# Minibinder variants against Halolactibacillus flagellar FliJ protein

Target, FliJ: MTNVHAFEKILTHQENLKNEAQLEYKSAVSAFETVAEELYQLLKQKETIEEKYQQTLHSSGSVTTLMTHHTYLQQLKQRILHVEANVSEKRVIMENKRSELTDQHVEVKKFEKIIDRKWEVIKNKEKENENKMLDEASIRQYFNHGER

Starting binder: MMSEAEIIRIAIRLIRGAASDPPDPPPDHNEIIRMLIRNLERLLRELKKGDASPAVVAAVRAAIQILRDTINA

The predicted pose of the binder on its target:
Amino acid sequence: MTNVHAFEKILTHQENLKNEAQLEYKSAVSAFETVAEELYQLLKQKETIEEKYQQTLHSSGSVTTLMTHHTYLQQLKQRILHVEANVSEKRVIMENKRSELTDQHVEVKKFEKIIDRKWEVIKNKEKENENKMLDEASIRQYFNHGER
Amino acid sequence: MMSEAEIIRIAIRLIRGAASDPPDPPPDHNEIIRMLIRNLERLLRELKKGDASPAVVAAVRAAIQILRDTINA
């Protein structure tokens, strides 16, 4: 009976599921990084335009320049709101994939323990059989040396 | 006074840094990570008091979780 081999096949399957979940988690982390980087770039653009707006106010700049900066800032704020929602969404997805990976890791550990216990039983039976064979060999060796 | 842009950049750098596990970390590596986590948790509490955007809060939470995973690896 290859009962241990059947459990080893199940473990290999569980390891593959864990590896798939790990790839999905890493992909979700990368997606979060991408959207977070986009948000960073937009926030830096906003800071730059806000500085130019203040410089124009202090240097007697034209009303047309001020209105142009203000219009662009409003457009930028709307883009930022959209990307902020995306960042929050990707974080939730990332956390969900992390939870799925944790669940798969637990399943792999369960089957590893089952297989370890089954190998211990086999190992103990082999040790028991080896001791029986050593006992038999020792008896024969004793009788052979004594008969001469 | 750390701007929202700087907070996001710090979070991204911490996430990227945690993904690049050094093959032979220094002896105080985990202690440094725990210190970073404590400081980020303090920052997170201040961000919630100040009604910081949910995206900034999400980035800090992501960084904290990834750093915790680094210690437990």
């Amino acid at each position: 009976m290859t009962n241990v081999h059947a459990f080893e096949k199940i473990l290999t399957h569980q390891e593959n599921l864990k590896n798939e979940a790990q790839l999905e988690y890493k992909s979700a982390v990368s997606a979060f990084e991408t959207v977070a980087e986009e948000l960073y770039q937009l926030l830096k653009q906003k800071e730059t335009i806000e500085e130019k707006y203040q410089q124009t106010l202090h240097s007697s700049g034209s009303v047309t320049t001020l209105m142009t900066h203000h219009t662009y800032l409003q457009q930028l704020k709307q883009r930022i709101l959209h990307v902020e929602a995306n960042v929050s969404e990707k974080r939730v997805i990332m956390e969900n994939k992390r939870s799925e990976l944790t669940d798969q890791h637990v399943e792999v550990k369960k089957f590893e323990k089952i297989i370890d216990r089954k190998w211990e039983v086999i190992k103990n039976k082999e040790k028991e059989n080896e001791n029986k064979m050593l006992d038999e060999a020792s008896i024969r060796q004793y009788f052979n040396h004594g008969e001469r | 006074m750390m701007s929202e842009a700087e907070i996001i950049r710090i979070a991204i750098r911490l996430i990227r840094g945690a993904a690049s596990d050094p093959p032979d970390p220094p002896p105080d590596h985990n202690e440094i990570i725990r210190m970073l986590i404590r400081n980020l948790e303090r920052l997170l509490r201040e961000l919630k008091k100040g009604d910081a955007s949910p995206a900034v809060v999400a980035a800090v939470r992501a960084a904290i979780q990834i750093l915790r995973d680094t210690i437990n690896a």

All structures and outcomes here are computed predictions, with nothing measured at the bench.

## P54D and A62W

Together, P54D and A62W in binder helix 3 are predicted to destabilize the complex. In the starting design, Pro54 grazes target Ser88 and Ala62 rests against target Phe32. The variant cannot be placed reliably, so its contacts are unknown. Tryptophan may be too bulky here, but the new aspartate could also contribute. The starting design remains the baseline.

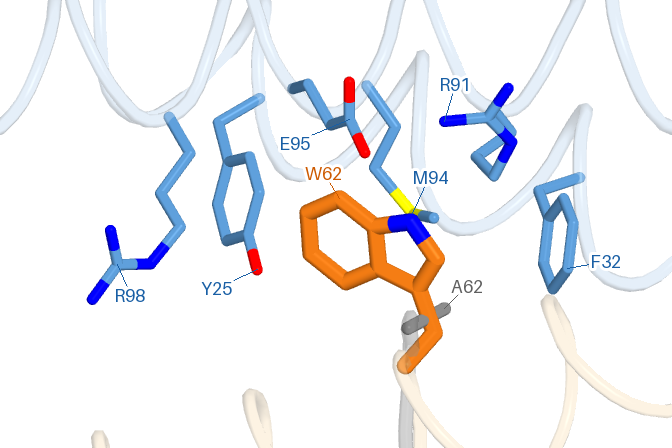
A62W with target Tyr25, Phe32, Arg91, Met94, Glu95 and Arg98, showing the old side chain in gray, the new one in orange and target residues in blue. Dashes in these pictures mark polar contacts in a single prediction; the text goes by what most predictions agree on, which may be fewer bonds.

## R16H and I66M

This variant pairs R16H in helix 1 with I66M in helix 3 and is predicted to destabilize the complex strongly. Binder Arg16 forms a salt bridge with target Glu37 in the baseline, while Ile66 only brushes target Tyr25. With no dependable model of the bound variant, the contacts cannot explain the loss. Neither replacement is kept.

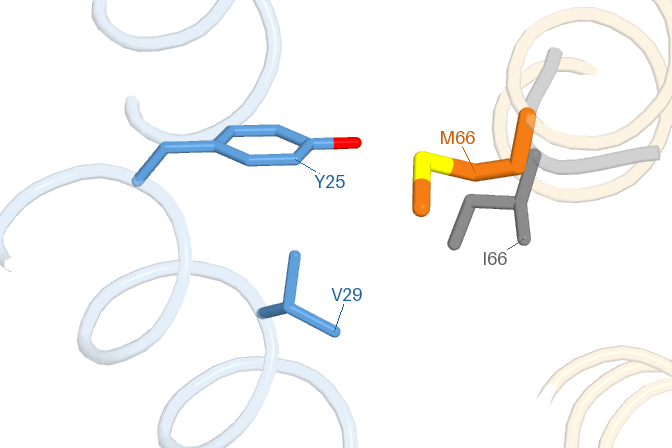
I66M near target Tyr25 and Val29, with the variant overlaid on the baseline's pose.

## R61E

On its own, R61E in helix 3 is predicted to stabilize the complex greatly. Binder Arg61 lies against target Arg91, putting positive charges side by side, whereas Glu61 makes only light contact there. Relief of that repulsion is the likely benefit, and it may let the helix settle closer: binder Ala62 gains contact with target Arg91 and Met94, and binder Ile66 with target Val29. This variant becomes the baseline.

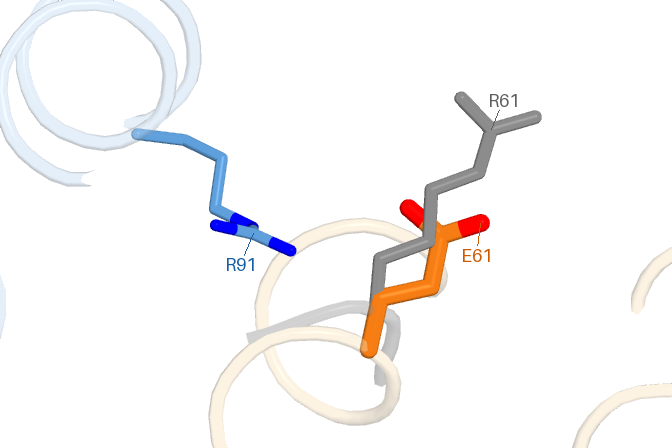
R61E beside target Arg91.

## A5L and A62V

Combining A5L in helix 1 with A62V in helix 3 leaves predicted stability about the same. Each larger side chain keeps the alanine's partners: target Tyr40, Leu43 and Lys44 for Leu5, and target Phe32, Arg91 and Met94 for Val62. Binder Glu61 gains a salt bridge to target Arg91, and binder Asp69 a hydrogen bond to target Tyr25. Lost contacts at binder Ser3, Ile8 and Ile12 may offset these gains. The baseline stands.

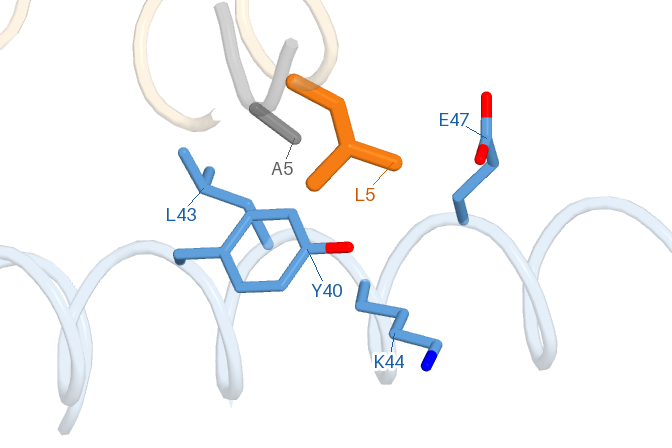
A5L among target Tyr40, Leu43, Lys44 and Glu47.

## A5L and I8L

The helix 1 replacements A5L and I8L are predicted to make little difference to stability. Leu5 meets the same target residues as Ala5, while Leu8 keeps target Leu39 and Tyr40 but loses Ala36. Binder Arg9 and Glu61 gain salt bridges to target Glu37 and Arg91, respectively, but the hydrogen bond from binder Ser3 to target Glu47 disappears, along with some packing. The changes appear to balance, and neither replacement is carried forward.

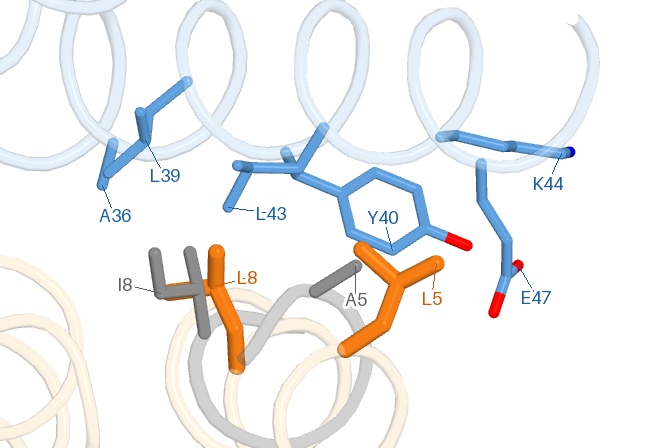
A5L and I8L with target Ala36, Leu39, Tyr40, Leu43, Lys44 and Glu47.

## A19I and A62V

A19I in helix 1, made with A62V in helix 3, is predicted to stabilize the complex. Ala19 has no consistent partner, but Ile19 reaches target Val29. Val62 retains target Phe32, Arg91 and Met94. Binder Glu61 now lies against target Arg91 in a salt bridge, while binder Ile66 loses contact with target Met94. Since A62V was part of a neutral pair earlier, the added hydrophobic contact at position 19 is a plausible cause, though it is not isolated. Both replacements enter the baseline.

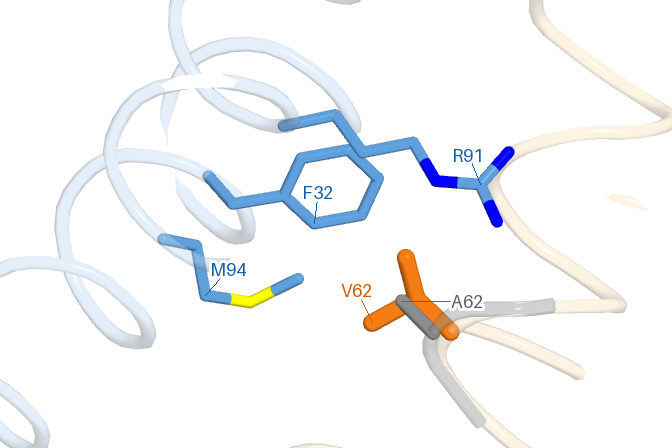
A62V with target Phe32, Arg91 and Met94.

## I15M and A59D

With I15M in helix 1 and A59D in helix 3, the prediction is a strongly destabilized complex. In the baseline, binder Ile15 and Ala59 both touch target Phe32, and Ile15 also meets target Glu33. The variant has no trustworthy bound arrangement. Burying aspartate's charge beside an aromatic ring could be costly, as could losing isoleucine's branched shape. Both replacements are dropped.

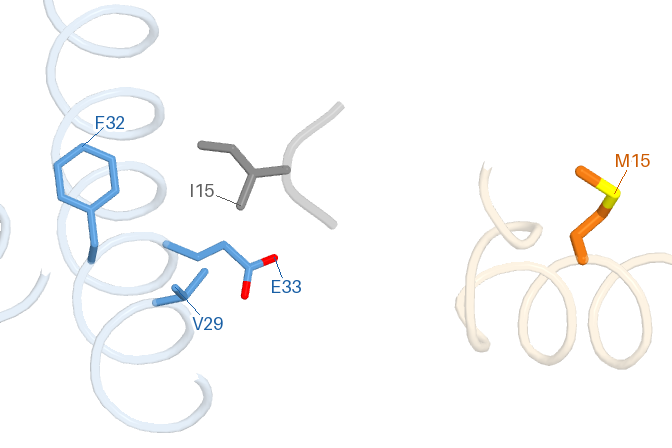
I15M near target Val29, Phe32 and Glu33, with the variant superimposed on the baseline's pose.

## S3R and D69Y

S3R in the N-terminal loop and D69Y in helix 3 are jointly predicted to destabilize the complex. Arg3 exchanges serine's hydrogen bond to target Glu47 for salt bridges with Glu47 and Glu51, and binder Ala5 gains a backbone hydrogen bond to target Glu47. Tyr69, however, gives up aspartate's salt bridge to target Arg98 and merely skims target Leu101 and His105. Binder Gln65 loses Arg98 too. These losses may outweigh the new charge pairs, and the baseline is unchanged.

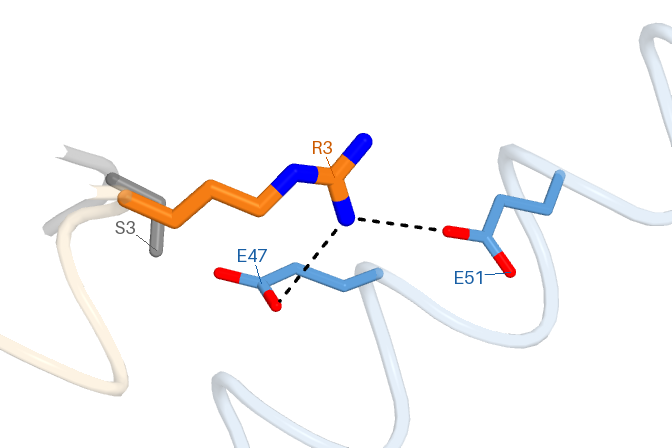
S3R beside target Glu47 and Glu51.

## V62W

The single replacement V62W in helix 3 is predicted to destabilize the complex severely. Val62 fits among target Phe32, Arg91 and Met94. Trp62 keeps the latter two and extends to target Tyr25, Glu95 and Arg98, but loses Phe32, and binder Glu61 no longer rests against target Arg91. The indole ring seems too large for the space that valine fills, despite touching more of the target. Val62 stays.

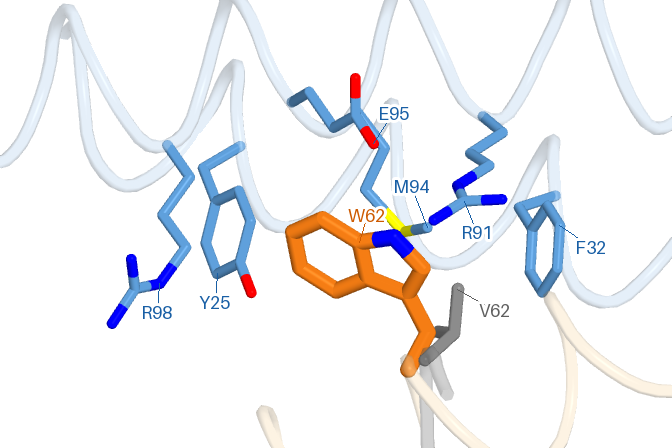
V62W with target Tyr25, Phe32, Arg91, Met94, Glu95 and Arg98.

## V57I

V57I in helix 3 has essentially no effect on predicted stability. Neither valine nor isoleucine makes lasting contact with the target here, so the extra carbon presumably adds nothing to the interface. The baseline keeps Val57.

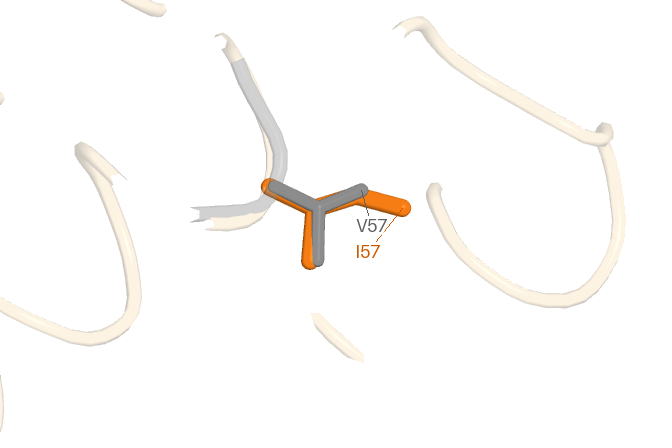
V57I, with no target residue near enough to be drawn.

## A5L and A59W

Pairing A5L in helix 1 with A59W in helix 3 is predicted to destabilize the complex greatly. In the baseline, Ala5 contacts target Tyr40 and Leu43, and Ala59 contacts target Phe32. The variant's placement is too uncertain to assign contacts. Because A5L appeared in two neutral variants, crowding of target Phe32 by binder Trp59 is the likelier cause. The pair is discarded.

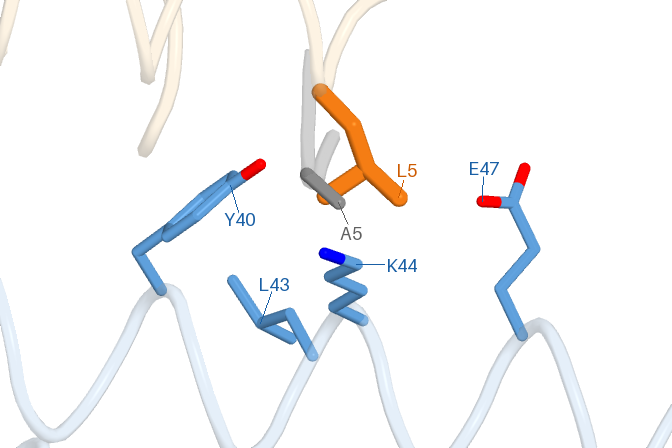
A5L next to target Tyr40, Leu43, Lys44 and Glu47.

## E4M and I12E

For E4M and I12E, both in helix 1, a large destabilization is predicted. Binder Glu4 has only marginal contact with target Leu43, but Ile12 sits against target Glu33, Ala36 and Glu37. No reliable complex emerges for the variant. Glu12 would put a negative charge in place of a hydrophobic contact beside those target glutamates, which could explain the result, although Met4 cannot be excluded. Neither is retained.

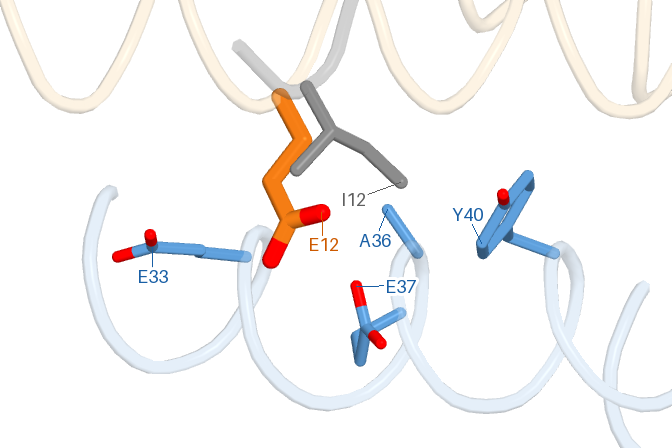
I12E with target Glu33, Ala36, Glu37 and Tyr40.

## I8F and R16Y

Introducing I8F and R16Y into helix 1 is predicted to destabilize the complex sharply. Phe8 keeps target Ala36, Leu39 and Tyr40 and adds Leu43. Tyr16 loses arginine's salt bridges to target Glu33 and Glu37 and finds no stable partner. Binder Ile12 also loses target Glu37, and binder Ala55 loses target Glu84 and Val87. Losses as far away as helix 3 suggest that aromatic bulk shifts the binder, but the two effects are not separated. The baseline holds.

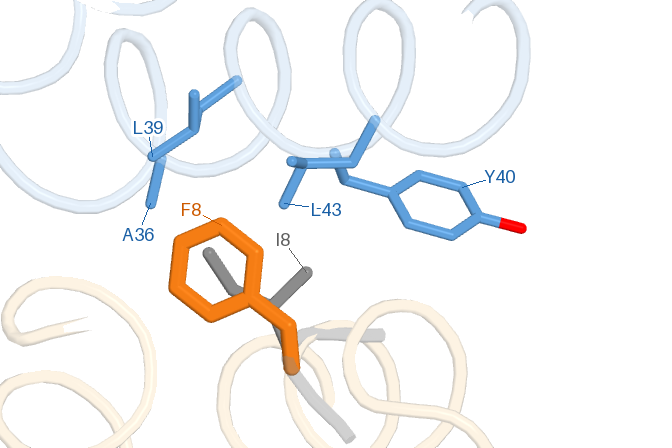
I8F among target Ala36, Leu39, Tyr40 and Leu43.

## E61Q

E61Q alone, in helix 3, is predicted to destabilize the complex. Gln61 still lies along target Arg91, but a hydrogen bond takes the place of the salt bridge. Binder Ala58 loses target Arg91, and binder Ile8 loses target Ala36. Glutamine is close to glutamate in size and shape, so the negative charge itself appears to matter. Glu61 is kept.

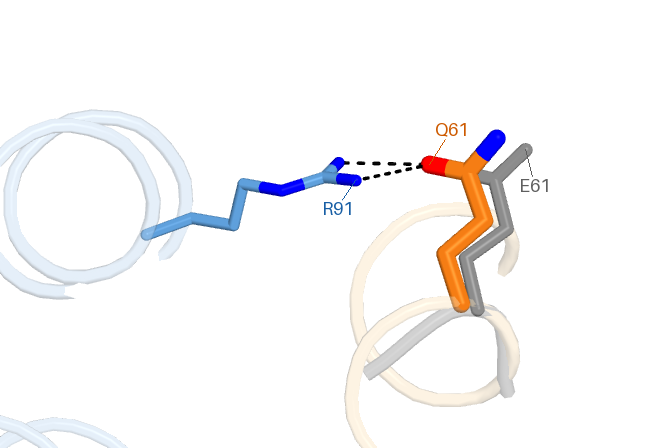
E61Q beside target Arg91.

## I15H and S53I

A variant carrying I15H in helix 1 and S53I in the loop before helix 3 is predicted to destabilize the complex strongly. His15 keeps isoleucine's partners, target Phe32 and Glu33, but is flatter and more polar. Ile53 touches target Glu84 without serine's hydrogen bond, and binder Arg16 loses its salt bridge to target Glu37. Poorer hydrophobic packing, the missing hydroxyl or both may be responsible. Neither replacement is adopted.

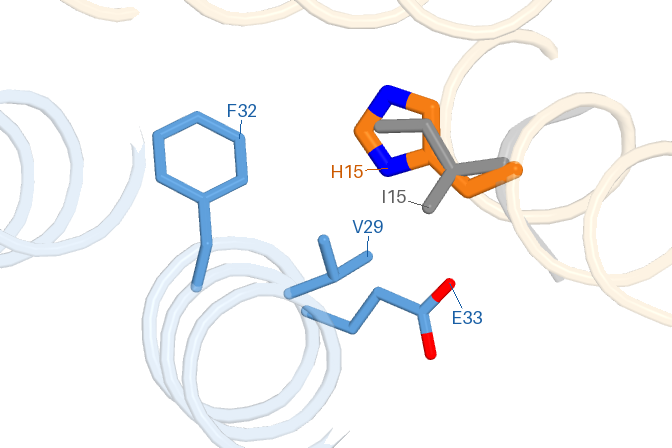
I15H with target Val29, Phe32 and Glu33.

## R16D

R16D reverses a charge in helix 1 and leaves predicted stability roughly unchanged. Arginine's salt bridges to target Glu33 and Glu37 vanish. Asp16 instead makes a backbone hydrogen bond with target Glu33, with their negative charges close together. The salt bridges evidently contribute little overall, perhaps because water competes for these charges. The baseline keeps Arg16.

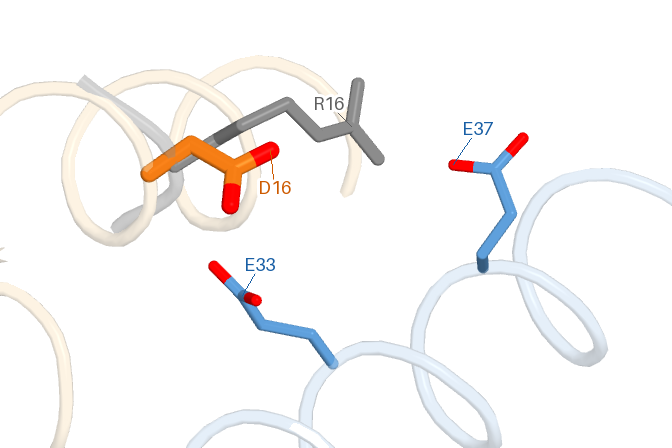
R16D near target Glu33 and Glu37.

## R16H and I19M

Made together in helix 1, R16H and I19M are predicted to stabilize the complex. His16 trades arginine's salt bridges for packing and a hydrogen bond with target Glu33. Met19 keeps isoleucine's contact with target Val29, and its longer, flexible side chain also reaches target Tyr25 and Lys26. That wider coverage may explain the gain, but neither replacement is tested alone. Both are carried forward.

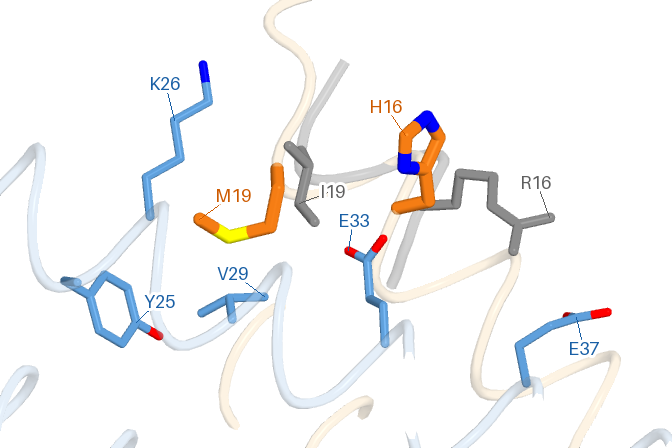
I19M and R16H with target Tyr25, Lys26, Val29, Glu33 and Glu37.

## The design with R16H, A19M, R61E and A62V

The best design overall carries these four replacements, which together are predicted to stabilize the complex greatly relative to the start. Its interface is modelled with confidence.

Final binder: MMSEAEIIRIAIRLIHGAMSDPPDPPPDHNEIIRMLIRNLERLLRELKKGDASPAVVAAVEVAIQILRDTINA

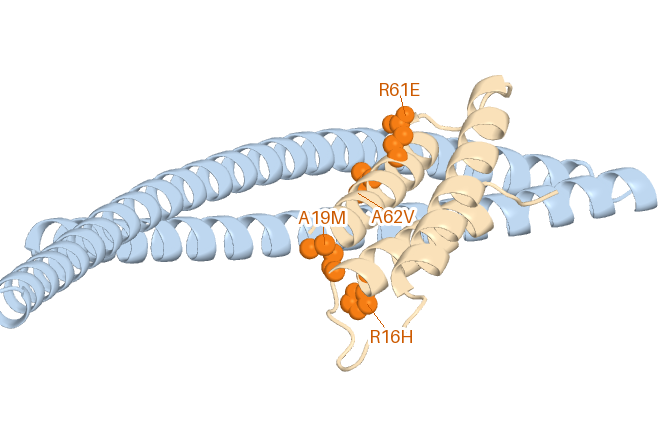
The whole final complex, with the target in pale blue, the binder in pale orange and side chains that differ from the start as orange spheres.

## What FliJ wants from a binder

The predictions favor a closely fitting hydrophobic face on binder helices 1 and 3. Binder Ile8, Ile12 and Ile15 cover the target helix from Phe32 to Tyr40, and Met19 extends that strip to target Tyr25, Lys26 and Val29. Beside target Phe32, small binder side chains are favored: alanine at 59 and alanine or valine at 62.

The clearest charge preference is glutamate at binder position 61, facing target Arg91, where both arginine and glutamine are predicted to give less stable complexes. The best design also keeps polar links from binder Ser3, Ser53 and Asp69 to target Glu47, Glu84 and Arg98, respectively, though none is tested alone. Binder positions 5 and 57 appear to tolerate modest hydrophobic changes, and position 16 needs no positive charge.

The predictions argue against tryptophan at binder position 62. Less certainly, because the evidence comes from paired replacements, they disfavor bulk or negative charge at 59, glutamate at 12, phenylalanine at 8, and methionine or histidine at 15 or methionine at 66. Extra contacts or salt bridges alone do not ensure a predicted gain, especially when existing packing is disturbed.